Designing a minibinder against a CENP-V/GFA domain-containing protein

The chemical problem at this site on the CENP-V/GFA domain-containing protein was a mixed surface, with hydrophobic side chains lying among polar groups on strands and loops. Burying the former is generally favorable, while taking water away from the latter carries a cost unless they find new partners. All structures and binding outcomes here were computed rather than measured, and they may be mistaken.

Target sequence: MSEGGCYCGNVRYKSTGEPQAKALCHCKDCRKISGSTYSTNIIVPGDGLTWTKGTPKEHTVTADSGNPITSFFCGDCGSTMVRGGASFGDNKIIKVGTLDDPSAHEDAKPAVELYAKDRVSWVSSIGGAGQKVAMPNSDDM

Starting binder: SLVAMLAELSDKELEDAIAQLEQMIAAAEKGKKYKIKKSSKKVEKIMRMLQKQSVDVQHVNYAIMVNVYAKRMAAKG

Backbone model:
């Protein structure tokens, strides 16, 4: 179970499901949404995510598939905390920096970098033994 | 669900699916359609499903597939 919220504290959530993935995303949308050159994400079961204080504002775009993609953010301080929508099925995407506990930040070490071709040249790729899972002859783990 | 379909794959089949999805995403980013390679019927079914999705969804599903594989490798110790 993980808890988090926005910068000002007016909107809060909890997540009870196990992360299904841990990723950086270097895409242009993530840059604009986060105000960083990449976003740090965990993908969790959506049925385990609940808003425990306040109500996030929502911003929805239509993906190429025709399915909505929604950002959930605080209307007072602007923090984007969660993304979701039919394009992600039953999953929600938590912005790791909005989790409260430093151990949750450490546990969110990305296993994959999405849109890695767009990584800015002065940001190093994330290394780690478990990160070679697509290379089965590398040790894990 | 994708996770349920992945559970039916052998480790080699899952490696093949991950590698093909990487190529499928690269093709889509260039505006090209990836030609699904001959493989097991289970892998080909998953690749056909993934090819119908947008590139953004394909990236999310790639992250999920890598996570499933990582958990299998950790379980082997």
């Amino acid at each position: 179970m993980s808890e988090g919220g926005c910068y000002c504290g007016n909107v809060r959530y909890k997540s009870t499901g196990e992360p299904q993935a841990k990723a950086l995303c270097h895409c242009k949308d993530c840059r604009k949404i986060s105000g960083s050159t990449y976003s740090t994400n965990i993908i969790v079961p959506g049925d385990g995510l609940t808003w425990t204080k306040g109500t996030p504002k929502e911003h929805t775009v239509t993906a190429d598939s025709g399915n909505p993609i929604t950002s959930f953010f605080c209307g007072d301080c602007g923090s984007t905390m969660v993304r979701g929508g039919a394009s992600f099925g039953d999953n929600k995407i938590i912005k790791v920096g909005t989790l409260d506990d430093p151990s949750a930040h450490e546990d969110a070490k990305p296993a994959v970098e999405l849109y890695a071709k767009d990584r800015v040249s002065w940001v190093s790729s994330i290394g780690g033994a478990g990160q070679k899972v697509a290379m089965p002859n590398s040790d894990d783990m | 669900s994708l996770v349920a379909m992945l559970a039916e794959l052998s480790d080699k089949e899952l490696e093949d699916a991950i590698a093909q999805l990487e190529q499928m995403i690269a093709a889509a980013e260039k505006g090209k359609k990836y030609k699904i390679k001959k493989s097991s019927k289970k892998v080909e079914k998953i690749m056909r499903m993934l090819q119908k999705q947008s590139v953004d969804v394909q990236h999310v599903n790639y992250a999920i597939m890598v996570n499933v594989y990582a958990k299998r490798m950790a379980a082997k110790g």

The starting binder met the target mainly through its fourth helix. Each step mutated the best design so far, called the template, and was compared with it.

1. N67T was expected to give a stronger binder. In helix 4, the binder's Asn67 had rested against target Gln20 and Ala21 and hydrogen-bonded to the Gln20 backbone. Threonine kept that packing but bonded to the backbone of target Lys22, and the pose shifted. Its short, branched side chain may have suited the close approach to this strand. The mutation entered the template.

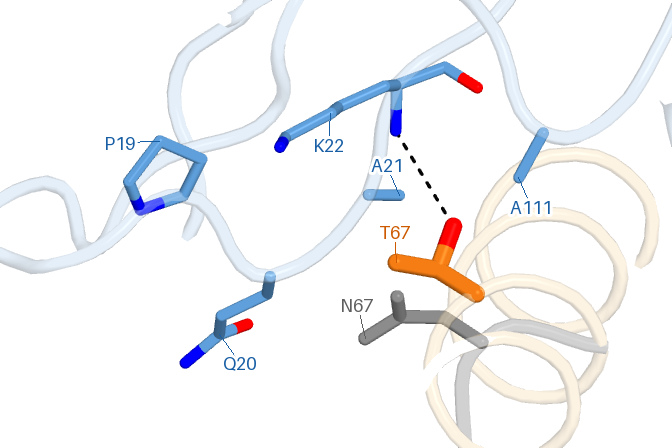
N67T beside target Gln20, Ala21 and Lys22, with the old side chain in gray, the new one in orange and target residues in blue. Dashes in these pictures mark polar contacts in a single prediction; the discussion ignores those that don't recur across predictions.

2. E44R left the expected binding about the same. Neither glutamate nor arginine at this helix 3 position had a lasting contact with the target, which probably explains why reversing the charge mattered so little. The template kept Glu44.

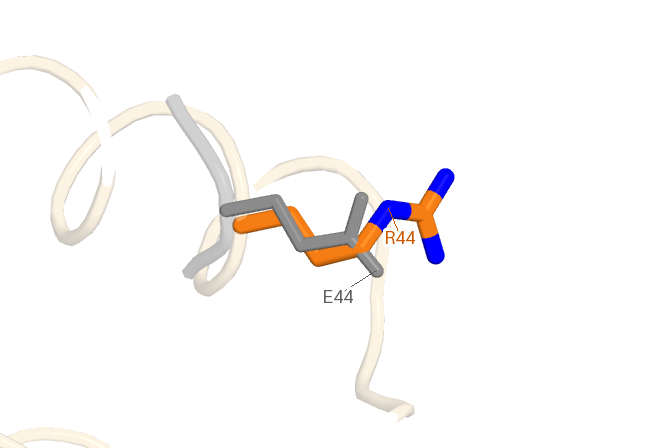
E44R, with no target residue near enough to be drawn.

3. With Y69Q, the design was expected to be a comparable binder. Tyr69 in helix 4 had leaned on target Val133, and glutamine gave up that contact. The binder moved, losing packing at Val57, His59 and Tyr62 but gaining polar contacts, including a salt bridge from its Glu22 to target Lys132. These changes may have cancelled out, and the mutation was dropped.

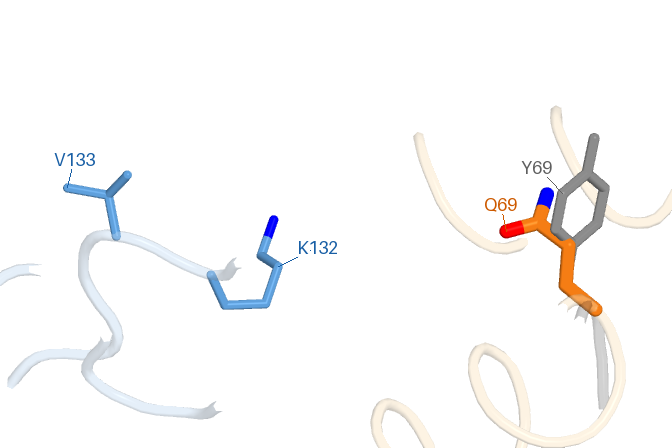
Y69Q with target Lys132 and Val133.

4. E22I+I64S was expected to make a weaker binder. The binder's Glu22, in helix 2, had touched target Pro136 and hydrogen-bonded to the Asn137 backbone, while its Ile64, in helix 4, covered target Gln20 and Ala21. The mutant could not be placed reliably, so its contacts were unknown. Losing the hydrophobic bulk of Ile64 is a plausible cause, but neither mutation was tested alone. Both were discarded.

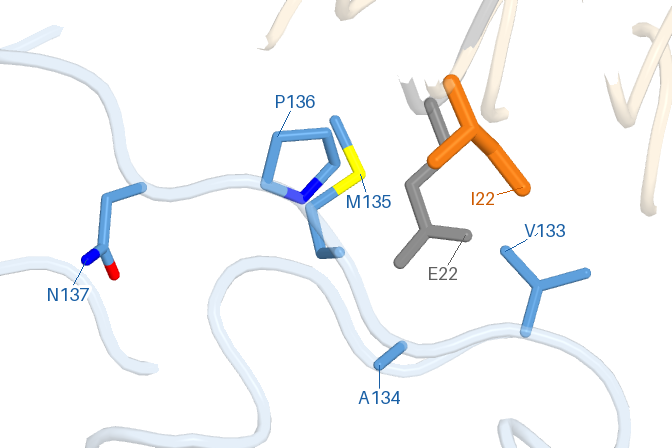
E22I near the target stretch from Val133 to Asn137.

5. V57I made no appreciable difference to predicted binding. Both side chains at this helix 4 position lay against target Ser87, so the extra carbon apparently found nothing new to cover. Val57 stayed in the template.

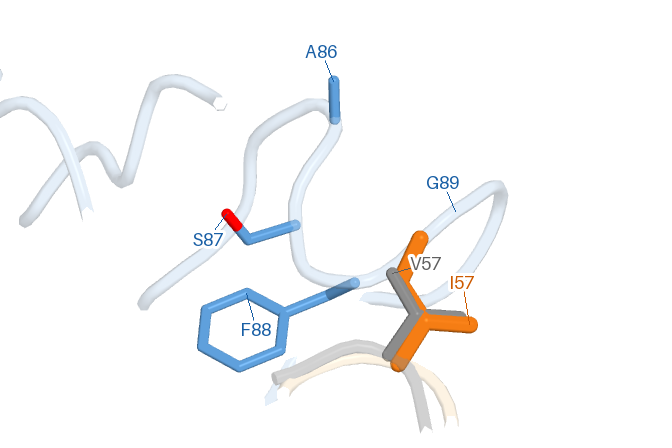
V57I with target Ala86, Ser87, Phe88 and Gly89.

6. The Q58R design was expected to be neither a stronger nor a weaker binder. Although this position lay on helix 4, neither glutamine nor arginine engaged the target consistently, and the added charge found no steady partner there. The template was unchanged.

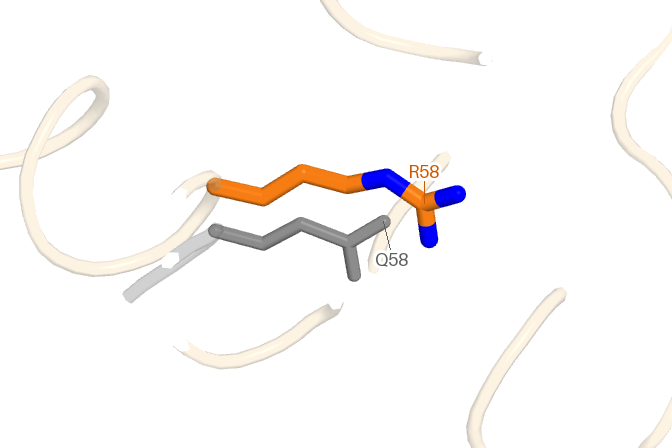
Q58R, with no target residue within drawing distance.

7. After V66Y, expected binding was again similar. The binder's Val66, in helix 4, had contacted target Val112, and tyrosine reached Gly130 as well. As the pose shifted, binder Asp56 gained hydrogen bonds to target Ser65 and Ser87, while binder Val57, His59 and Tyr62 lost packing. The larger ring seems to have merely traded contacts, and it was not kept.

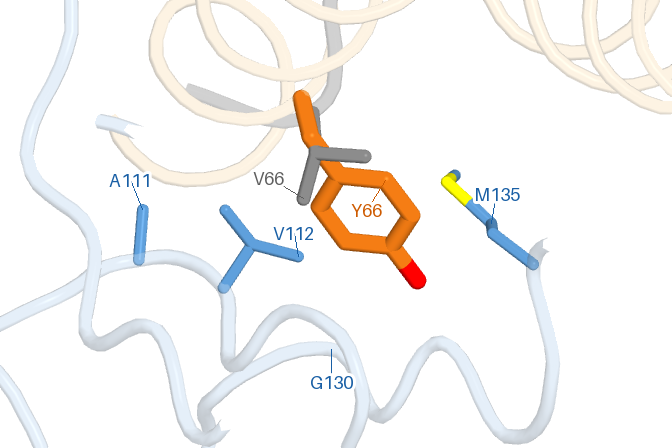
V66Y among target Ala111, Val112, Gly130 and Met135.

8. K71Y was expected to yield a binder of about equal strength. Lys71 in helix 4 had only grazed target Pro19, whereas tyrosine lay against target Lys22 and hydrogen-bonded to it. The added contacts did not explain the flat result, and the template retained lysine.

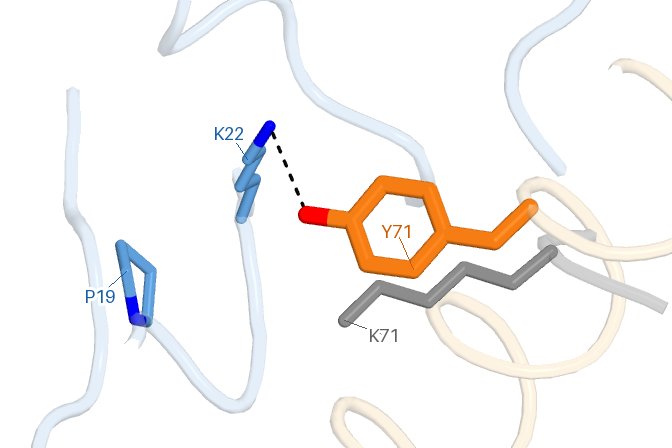
K71Y with target Pro19 and Lys22.

9. For L21N+T67N, the expectation was a weaker binder. No trustworthy pose emerged to compare with the template's. The pair removed binder Thr67, which had bonded to the target Lys22 backbone, and so reversed step 1. Leu21 in helix 2 had no stable target contact, although a polar replacement might have disturbed the binder's own fold. Neither mutation was carried forward.

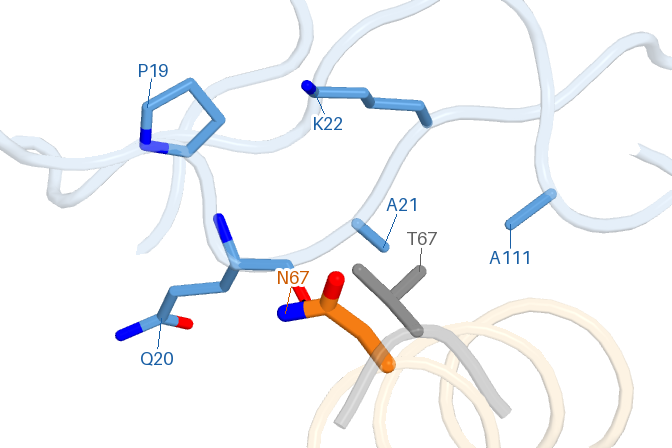
T67N beside target Gln20, Ala21, Lys22 and Ala111.

10. The H59I design was expected to be a stronger binder. His59 in helix 4 had contacted target Leu114 and Tyr115, while isoleucine settled on Leu114 alone. The pose shifted, adding hydrogen bonds from binder Ser54 to target Asn67 and from binder Asp56 to target Ser65 and Ser87. An aliphatic side chain probably matched the leucine better than a polar ring did, though the new bonds may also have contributed. Ile59 joined the template.

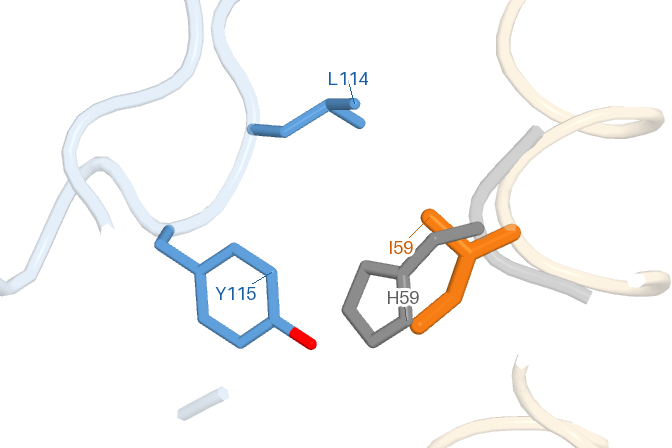
H59I with target Leu114 and Tyr115.

11. I59H+V68E was expected to produce a weaker binder. The restored histidine lost the packing on target Leu114 and only brushed Tyr115. Binder position 68, also in helix 4, had no persistent target contact before or after. Step 10 makes the loss of isoleucine the likelier cause, although a cost from glutamate could not be excluded. The template stood.

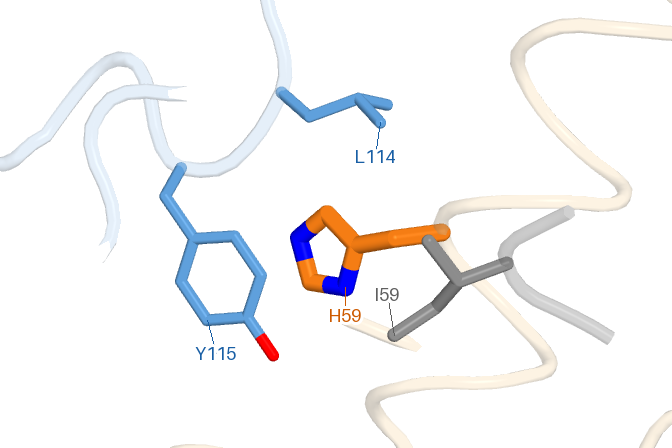
I59H with target Leu114 and Tyr115.

12. With E22N, predicted binding hardly changed. The binder's Glu22 by now only skimmed target Val133, Ala134 and Met135, and asparagine made similarly faint contact with Lys132 and Pro136. Binder Tyr62 lost its packing on target Met135 at no evident cost. One loosely engaged polar residue seemed as good as another, and the mutation was set aside.

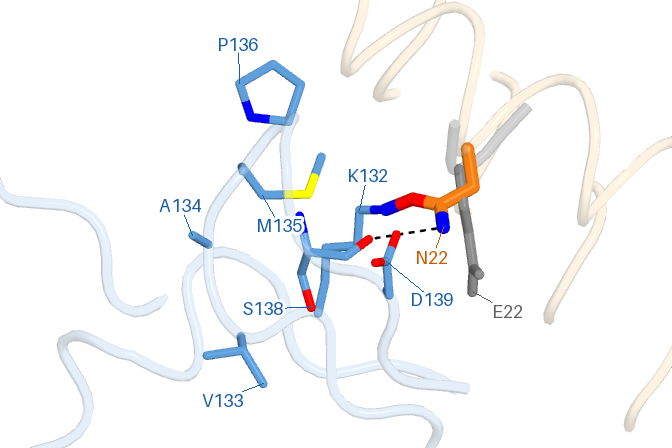
E22N near the target stretch from Lys132 to Pro136.

13. D56F+A70E was expected to make a far weaker binder. In helix 4, Asp56 had hydrogen-bonded to target Ser65 and Ser87, whereas phenylalanine pressed against target Ile69, Phe88 and Ile93. Farther along the helix, Glu70 packed against target Ala111, which alanine had scarcely reached. The pose moved, and binder Thr67 lost contact with target Gln20. Lost hydrogen bonds, added bulk or a charge beside a nonpolar residue could each have hurt. Both mutations were rejected.

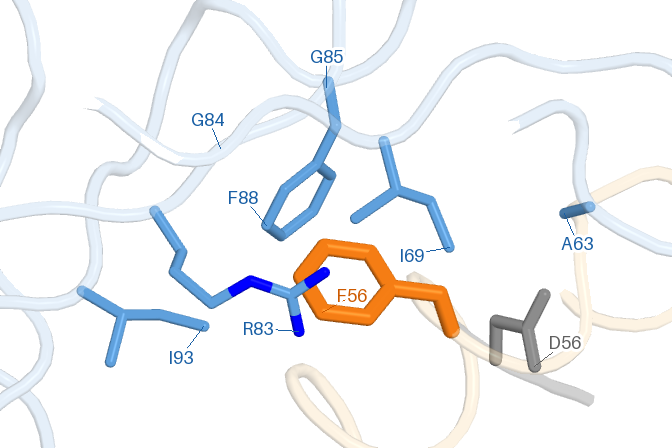
D56F among target Ile69, Arg83, Phe88 and Ile93.

14. The E22M+D56H+I59M design was expected to be a weaker binder. Its Met22 lay on target Ala134 and Met135, its His56 on target Ile69 and Ser87, and its Met59 on target Leu114 and Tyr115. However, the hydrogen bonds from binder Asp56 and Ser54 disappeared, as did the contact of binder Val3 with target Gln20. The new packing perhaps failed to repay those losses, but no single mutation could be blamed. None was kept.

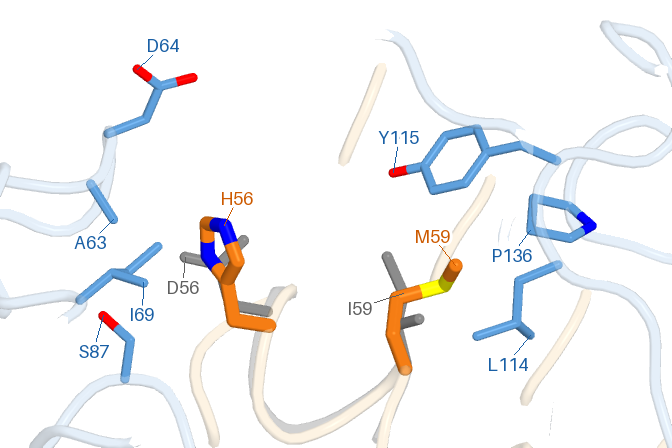
D56H and I59M with target Ile69, Ser87, Leu114 and Tyr115.

15. From L2F+E22A+Q23K came a design expected to be a stronger binder. Its Ala22 nestled against target Ala134 and Met135, which glutamate had hardly touched, and binder Ile18 gained contact with target Val133. Position 2 in helix 1 and position 23 in helix 2 had no steady target contact in either form. A small, uncharged residue may have let helix 2 lie closer to this nonpolar stretch, although the other mutations could have acted indirectly. All three entered the template.

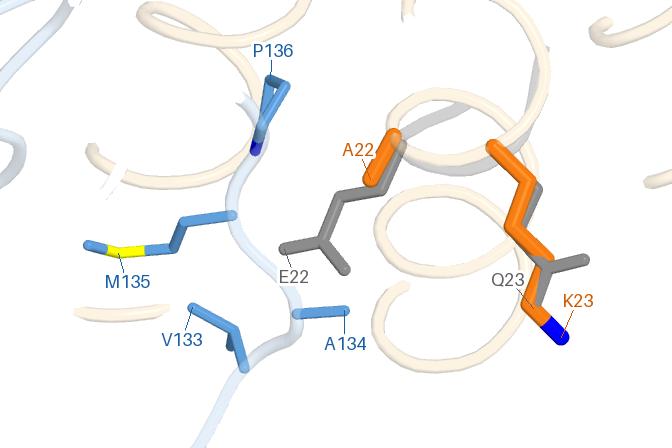
E22A and Q23K near target Val133, Ala134, Met135 and Pro136.

16. E15A+V57L was expected to give a stronger binder. Where binder Val57 had rested on target Ser87, leucine reached Phe88 and Gly89, and its backbone hydrogen-bonded to that of Ser87. In the shifted pose, binder Ser54 also bonded to that backbone, while binder Ile25 and Asp56 met target Met135 and Phe88, respectively. The bonds to target Asn67 and Ser65 were lost, along with the packing of binder Ile18. Position 15 in helix 2 had no regular target contact before or after, so leucine's fit to the loop is the more direct explanation, though it was not isolated. Both mutations were kept.

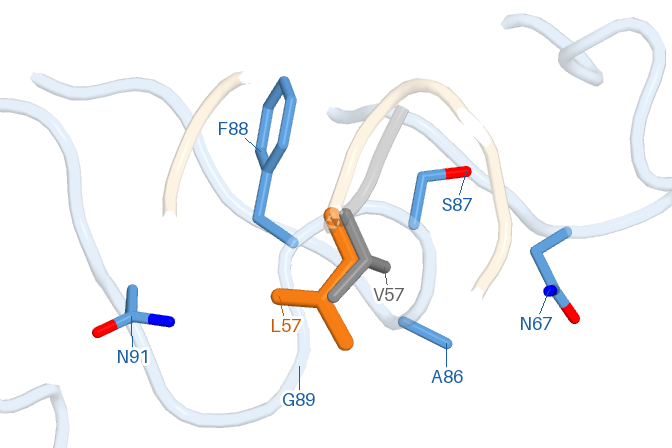
V57L beside target Ser87, Phe88, Gly89 and Asn91.

17. With E29Q+A63M, the design was expected to be a much weaker binder. Glu29 in helix 2 had hydrogen-bonded to target Tyr115 and lain against Pro136, but glutamine only grazed Tyr115 and Met135. The binder's Ala63, in helix 4, had lightly touched target Ala21, Ala23, Ile43 and Val112. Methionine pressed on target Ala23, Ile43 and Leu114, while binder Ile59 lost Leu114 and binder Leu57 lost target Gly89. New hydrogen bonds from binder Asp56 did not compensate. Methionine may have crowded a tight spot, though the lost glutamate bond could also have mattered. The pair was discarded.

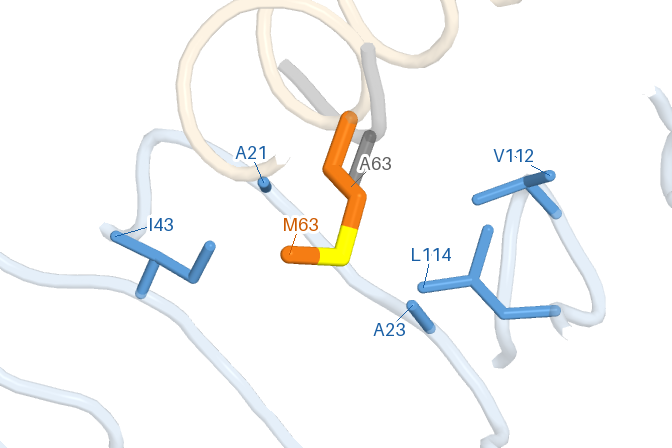
A63M among target Ala21, Ala23, Ile43, Val112 and Leu114.

18. V3L+A26V was expected to leave binding strength much as it was. In helix 1, leucine contacted target Gln20 just as valine had. In helix 2, Val26 lost alanine's faint touch on target Pro136, and elsewhere binder Leu57 slipped off target Gly89. These contact changes appeared too minor to matter, and the template was retained.

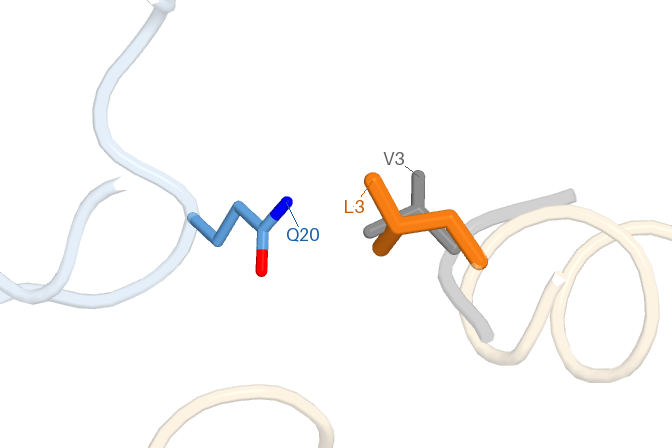
V3L with target Gln20.

The best design overall came from step 16 and carried L2F+E15A+E22A+Q23K+V57L+H59I+N67T. It was expected to be a far stronger binder than the starting design, and its interface was predicted with confidence.

Final binder: SFVAMLAELSDKELADAIAQLAKMIAAAEKGKKYKIKKSSKKVEKIMRMLQKQSVDLQIVNYAIMVTVYAKRMAAKG

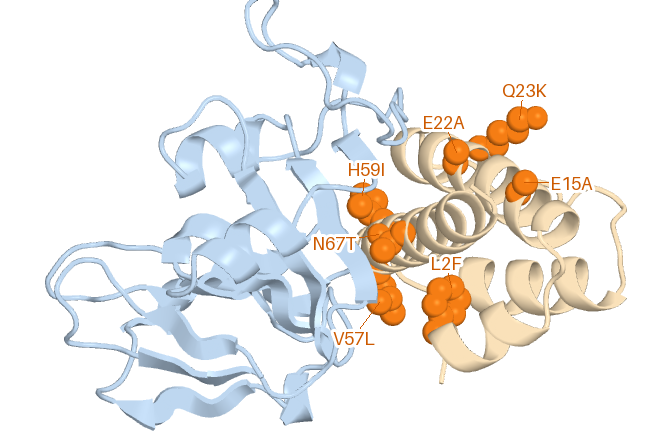
The whole final complex, with the target in pale blue, the binder in pale orange and side chains that differ from the start as orange spheres.

For this target, the predictions favored a largely hydrophobic face on helix 4 with hydrogen bonds to the target backbone near each end. At one end, binder Ser54 and Leu57 bonded to target Ser87, and at the other, binder Thr67 bonded to target Lys22. Between them, binder Ile59 and Tyr62 covered target Leu114 and Met135, while binder Val60, Ile64 and Val66 met target Phe88, Ala21 and Val112, respectively. Helix 2 added Ile25 against target Met135 and a hydrogen bond from Glu29 to target Tyr115.

The clearest predicted preferences in the binder were threonine at 67 and isoleucine at 59, each tested alone. Leucine at 57 and alanine at 22 were favored only in combinations. With the same caution, the predictions favored keeping Ala63 small, Leu21 and Ile64 hydrophobic and Glu29 intact, and avoiding aromatic rings at 56 or glutamate at 70. Changing charge away from the interface, or adding bulk at 66 or 71, brought no predicted gain.